Edits to a minibinder against a Pseudomonas antitoxin domain

The target is an antitoxin Xre/MbcA/ParS toxin-binding domain-containing protein from Pseudomonas.

Target sequence: MPTSTQSNHSPPTADPLELLVGRERIGNPLQIFELIESGIPITNAARVLSELDFMGNQLVLAKIIGMSPRALLRRAQRTDSALSPTLSSRLFTFVQVLMQAEAVFGSRQLAAKWITKPALGLERYPPIDLLTNPQGAEIVADFLARMEHGVYH

Starting binder, 72 residues: HESERERERRVEREEDLAAEAMELLIEPGDLTPAERRLKEELIAFFANGSEGWTPELERRAREAIRELERRR

Every structure and outcome here comes from computer prediction, and none has been measured.

Might the p.Gly49Asn variant be expected to bind more poorly than the starting binder? No; it should bind far better. The starting binder has no reliable placement on the target, whereas this variant settles into one, with loop residue Asn49 hydrogen bonding to the target's Gln58 through both backbone and side chain. An amide can donate and accept hydrogen bonds, which probably suits a glutamine partner. This variant becomes the reference, the best design so far, on which further edits are made.

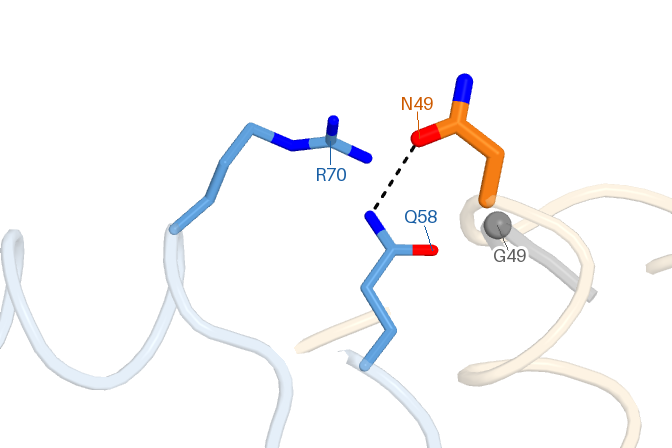
The p.Gly49Asn edit with the target's Gln58 and Arg70, with the old residue in gray, the new one in orange and target residues in blue. Here and below, any dashes link polar atoms that lie close in one sampled model; the text goes by what most predictions agree on, which may be fewer bonds.

Is the interaction with the target likely to be reinforced by p.Ser50Gly? No, it is likely to be greatly undermined, and Ser50 stays. This loop serine only grazes the target's Ser68 and Arg70, and glycine makes no lasting contact. Such light contact hardly explains so large a drop; glycine may also loosen the loop that holds Asn49.

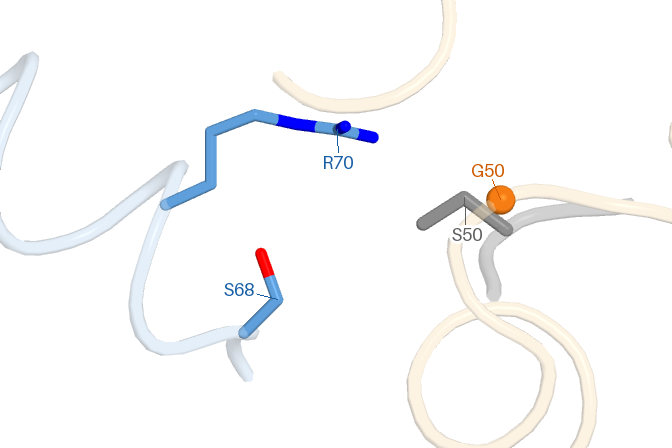
The p.Ser50Gly edit with the target's Ser68 and Arg70.

Is the binder predicted to be worse than the reference after p.Glu12Gln? Yes, it should bind worse, so the edit is dropped. Glu12, in the first helix, rests against the target's Arg74 and hydrogen bonds to it through the binder's backbone. Glutamine keeps the packing but loses that bond. As the side chains are similar in shape, the loss of negative charge beside an arginine is a plausible cause.

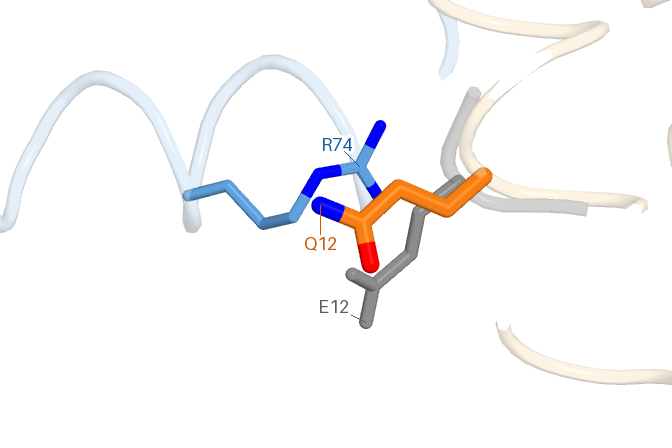
The p.Glu12Gln edit with the target's Arg74.

Is p.Met22Ser favourable or unfavourable for predicted binding? Strongly unfavourable, and Met22 is kept. From the first helix, methionine lies against the target's Gly66; with serine, the model cannot place the binder with confidence. Glycine leaves its backbone open to a long nonpolar neighbour, and serine is probably too short and polar to cover it.

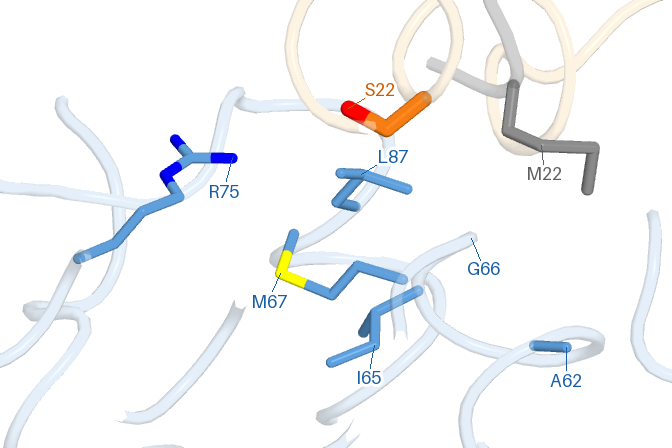
The p.Met22Ser variant laid onto the reference pose, with target residues including Ile65, Gly66 and Met67.

Is p.Glu12Asp harmful or helpful to the modelled complex? Neither; it is roughly neutral, and the reference stands. Aspartate preserves the packing and backbone hydrogen bond with the target's Arg74 and adds salt bridges to Arg70 and Arg74. Meanwhile, the binder's Asn49 loses its backbone hydrogen bond to the target's Gln58, which may cancel the gain. Together with the glutamine result, this suggests that charge matters more than length here.

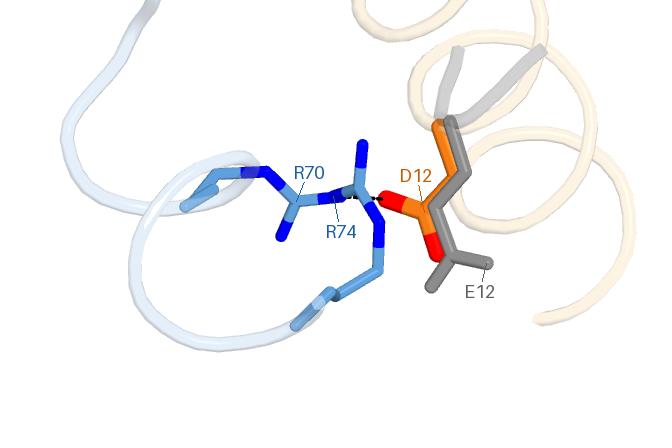
The p.Glu12Asp edit with the target's Arg70 and Arg74.

Would the p.Phe46Tyr variant be expected to outcompete the reference for the target? No, it would plausibly lose by a wide margin, and it is set aside. Phe46, in the second helix, sits against the target's Ala62, Gly66, Met67 and Ser68. Tyrosine adds only a hydroxyl, yet no dependable pose remains. The site may lack room for that group or a partner to satisfy it.

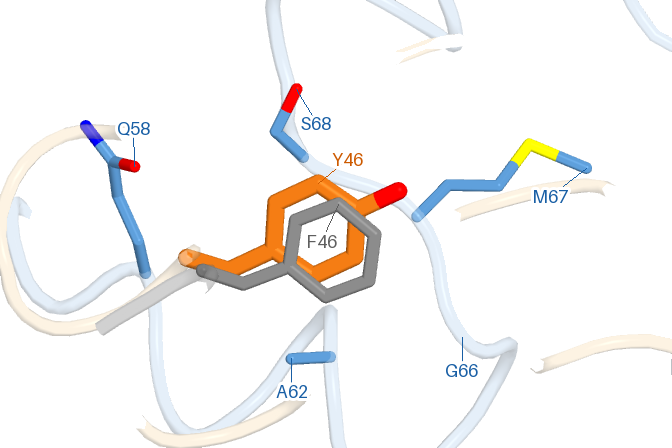
The p.Phe46Tyr edit with target residues including Ala62, Gly66, Met67 and Ser68.

Might the p.Asp16Tyr variant be expected to bind more poorly? Yes, far poorer binding is expected, so Asp16 remains. This first-helix aspartate forms a salt bridge with the target's Arg74, and with tyrosine the binder's placement becomes uncertain. A bulky, neutral ring presumably cannot stand in for a compact negative charge.

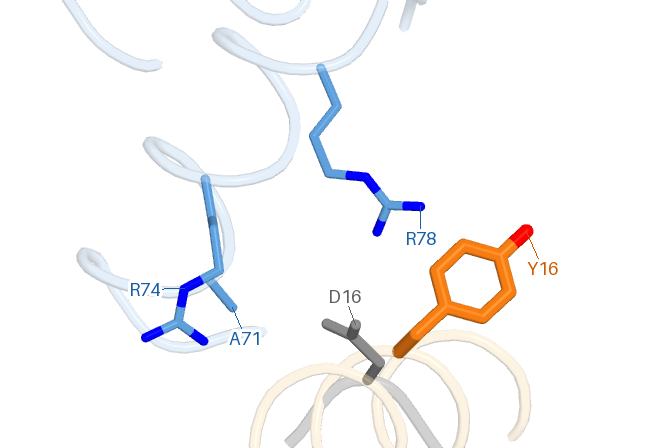
The p.Asp16Tyr edit with the target's Ala71, Arg74 and Arg78.

Is the interaction likely to be reinforced by p.Phe46His? No, it is likely undermined, and the edit is not kept. Histidine still touches the target's Ala62 and Met67 and gains a hydrogen bond to the Gly66 backbone, but gives up phenylalanine's packing on Gly66 and Ser68. The binder's Glu15 also loses its hydrogen bond to the target's Ser68. The new polar bond apparently does not repay the lost nonpolar cover.

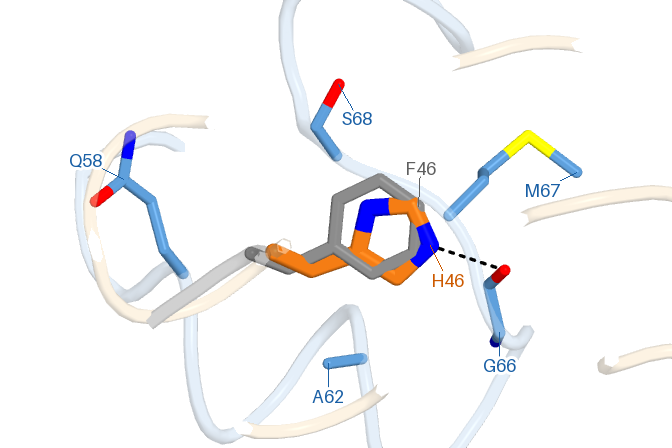
The p.Phe46His edit with target residues including Ala62, Gly66, Met67 and Ser68.

Does p.Glu15Met make a worse binder than the reference in the model? Yes, its predicted binding is far worse, and Glu15 stays. In the first helix, this glutamate forms salt bridges with the target's Arg70 and Arg74, leans on Arg70 and hydrogen bonds to Ser68. With methionine, no convincing complex emerges. It has similar reach but no charge, which suggests that filling the space is not enough.

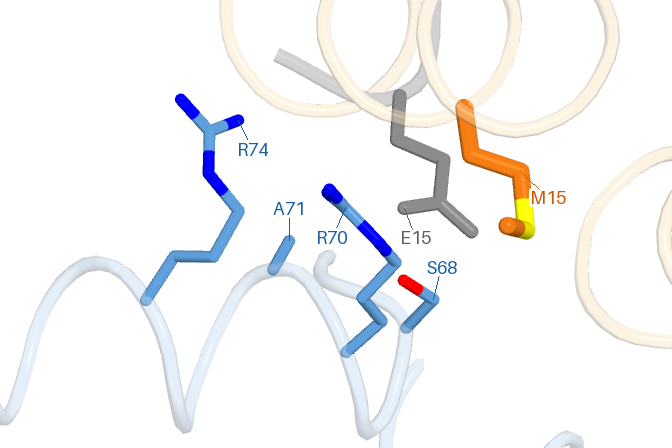
The p.Glu15Met edit with the target's Ser68, Arg70, Ala71 and Arg74.

Does p.Ala19Leu look favourable or unfavourable for predicted binding? Very unfavourable, so alanine is retained. Ala19, in the first helix, nestles against the target's Met67, while the leucine variant has no well-defined position on the target. Both side chains are nonpolar, so size is the likely problem: leucine may hold the helix away from the surface.

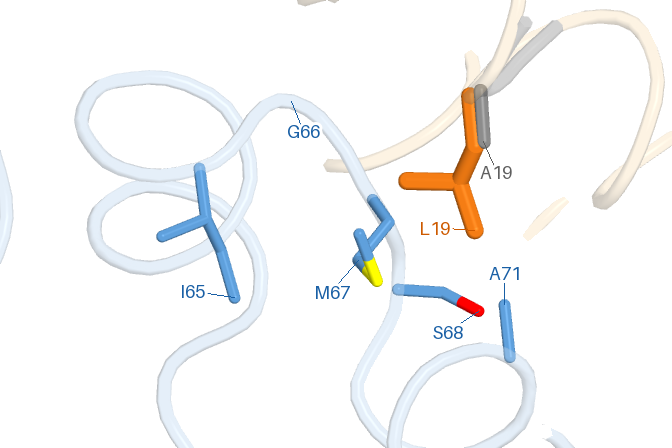
The p.Ala19Leu variant laid onto the reference pose, with target residues including Gly66, Met67 and Ala71.

Is p.Glu27Asn predicted to harm or help the complex? It looks very harmful, and the reference is unchanged. Glu27, in the loop after the first helix, both touches and hydrogen bonds to the target's Thr86. With asparagine, the predicted pose becomes unreliable. The shorter, uncharged side chain may fail to reach the threonine.

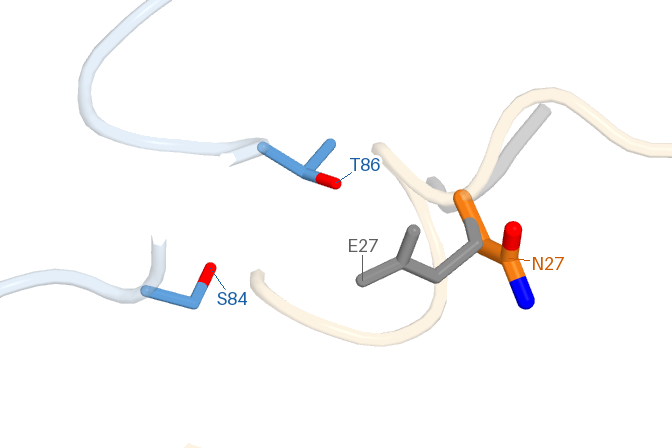
The p.Glu27Asn variant laid onto the reference pose, with the target's Ser84 and Thr86.

Would the p.Phe46Met variant be expected to outcompete the reference? Yes, plausibly by a wide margin, and it becomes the new reference, carrying Asn49 with it. Methionine meets the same target residues as phenylalanine: Ala62, Gly66, Met67 and Ser68. The contacts alone therefore do not explain the gain, though a flexible nonpolar chain may fit this surface better than a rigid ring. The binder's Glu15 loses its hydrogen bond to the target's Ser68, as it does with histidine, so that bond seems dispensable.

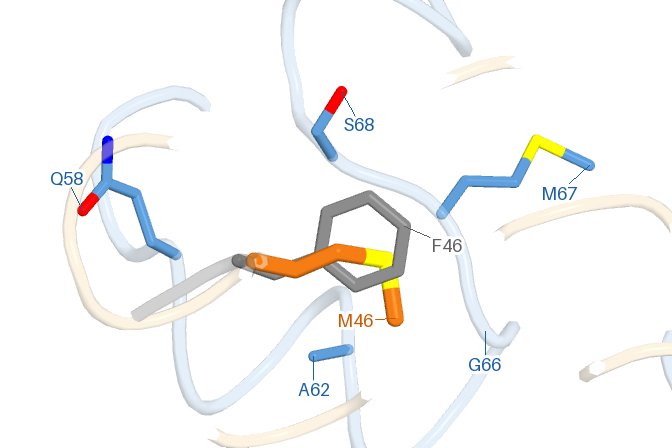
The p.Phe46Met edit with target residues including Ala62, Gly66, Met67 and Ser68.

Might p.Asn49Gly, which restores the starting residue, be expected to weaken binding? Yes, much weaker binding is expected, so Asn49 stays. Glycine retains the backbone hydrogen bond to the target's Gln58 but cannot make the side-chain one. The binder's Ile43 also comes away from the target's Lys63, and its Ser50 loses the hydrogen bond it makes to the target's Arg70 in the reference. Asparagine thus seems to steady its surroundings, even with Met46 present.

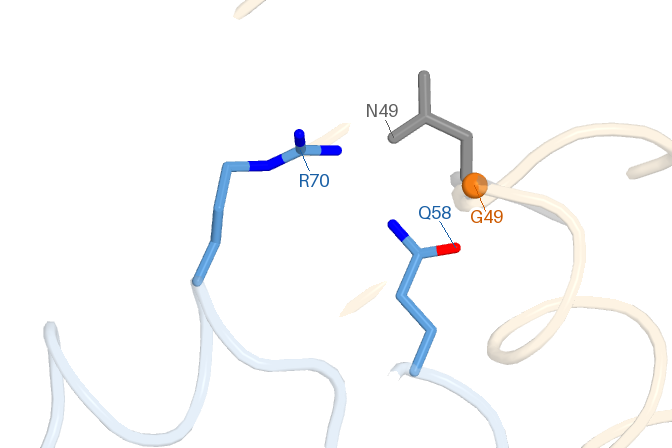
The p.Asn49Gly edit with the target's Gln58 and Arg70.

Is the interaction likely to be reinforced by p.Asn49Ile? No, it is likely to be badly undermined, and the edit is discarded. Isoleucine loses asparagine's bonds to the target's Gln58 and finds no stable contact in their place. The bond from the binder's Ser50 to the target's Arg70 disappears too. A branched nonpolar side chain cannot hydrogen bond and may also distort the loop.

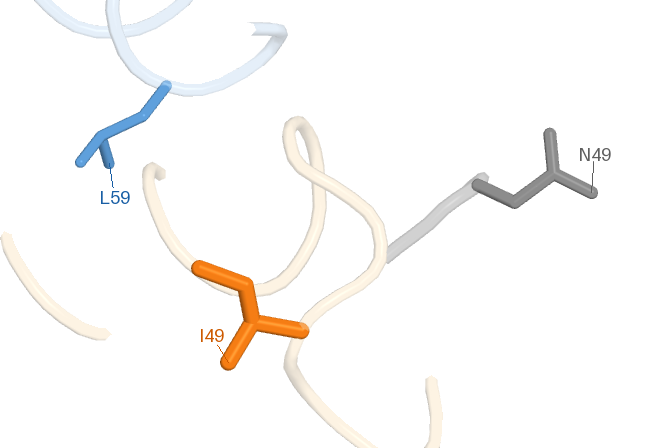
The p.Asn49Ile edit with the target's Leu59, with the reference binder laid onto the new pose.

Is the binder predicted to be worse than the reference after p.Asn49Asp? Yes, it should bind worse, and asparagine is again kept. Aspartate has nearly the same shape, yet it loses the bonds to the target's Gln58 and holds no other contact. Its side chain cannot donate a hydrogen bond, which points to a need for the amide. The penalty is milder than with glycine or isoleucine, perhaps because the bond from the binder's Ser50 to the target's Arg70 is spared.

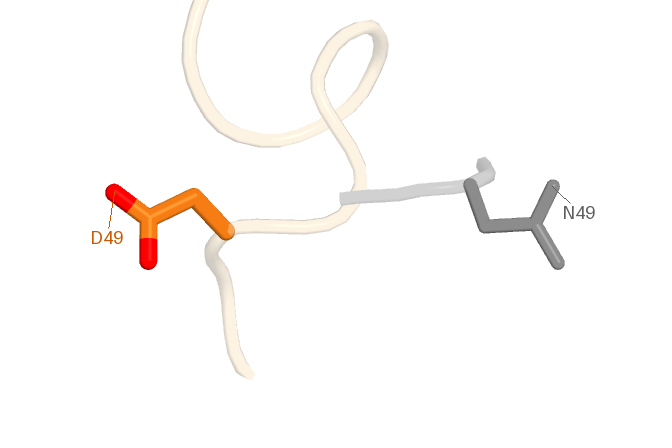
The p.Asn49Asp edit, with the reference binder laid onto the new pose and no target residue near enough to draw.

Is p.Glu15Thr favourable or unfavourable for modelled binding? Strongly unfavourable, so Glu15 remains. Glutamate still lies against the target's Arg70 and pairs with Arg70 and Arg74, but the threonine variant cannot be positioned reliably. Since a long nonpolar residue and a short polar one both fare badly here, the missing negative charge is the likeliest shared cause.

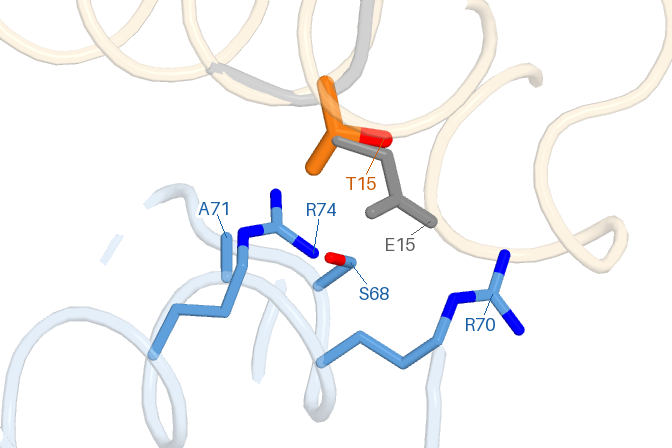
The p.Glu15Thr variant laid onto the reference pose, with the target's Ser68, Arg70, Ala71 and Arg74.

Is p.Glu27Phe harmful or helpful to the predicted complex? Harmful, and it is not adopted. Phenylalanine keeps glutamate's packing against the target's Thr86 but loses the hydrogen bond. It does less damage than asparagine did in the earlier reference, suggesting that reaching Thr86 has some value and that bonding to it adds more.

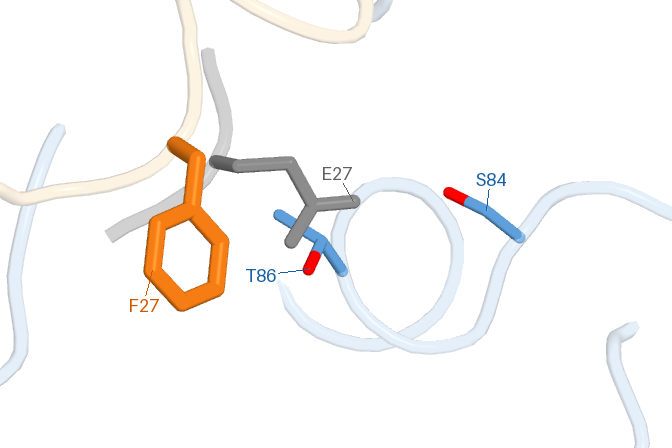
The p.Glu27Phe edit with the target's Ser84 and Thr86.

The best design overall is p.Phe46Met/p.Gly49Asn. It has a confidently modelled interface and is predicted to bind far better than the starting binder.

Final binder: HESERERERRVEREEDLAAEAMELLIEPGDLTPAERRLKEELIAFMANNSEGWTPELERRAREAIRELERRR

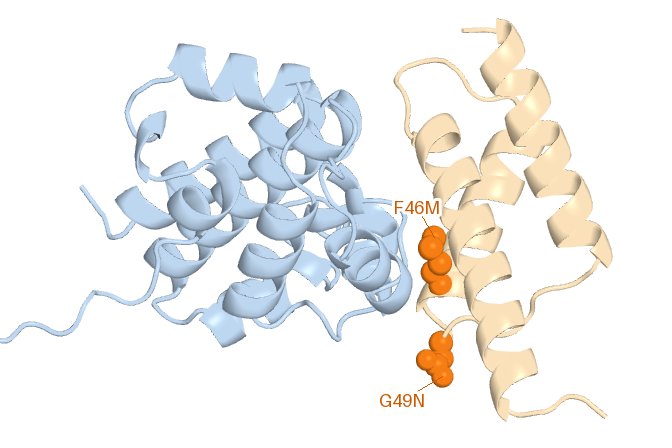
The whole final complex, with the target in pale blue, the binder in pale orange and the changed side chains, Met46 and Asn49, as orange spheres.

The predictions favour a binder that meets the target's Arg70 and Arg74 with acidic side chains: Glu15, Asp16, and either glutamate or aspartate at position 12. Over the target's stretch from Ala62 to Ser68, they favour nonpolar residues of suitable size, with methionine at binder positions 22 and 46 and a small alanine at 19. In the binder's loops, they favour Asn49 for the target's Gln58, Ser50 for its Arg70 and Glu27 for its Thr86. The binder's Ile26, Ile43 and Ala47 add packing against the target's Leu87 and Arg90, Ala62 and Lys63, and Leu59 respectively, though no edit tests them.

The changes to avoid, on these predictions, are removing negative charge near the arginines, enlarging Ala19, putting a short polar residue at 22 or a polar ring at 46, and giving up the loop side chains that hydrogen bond to the target.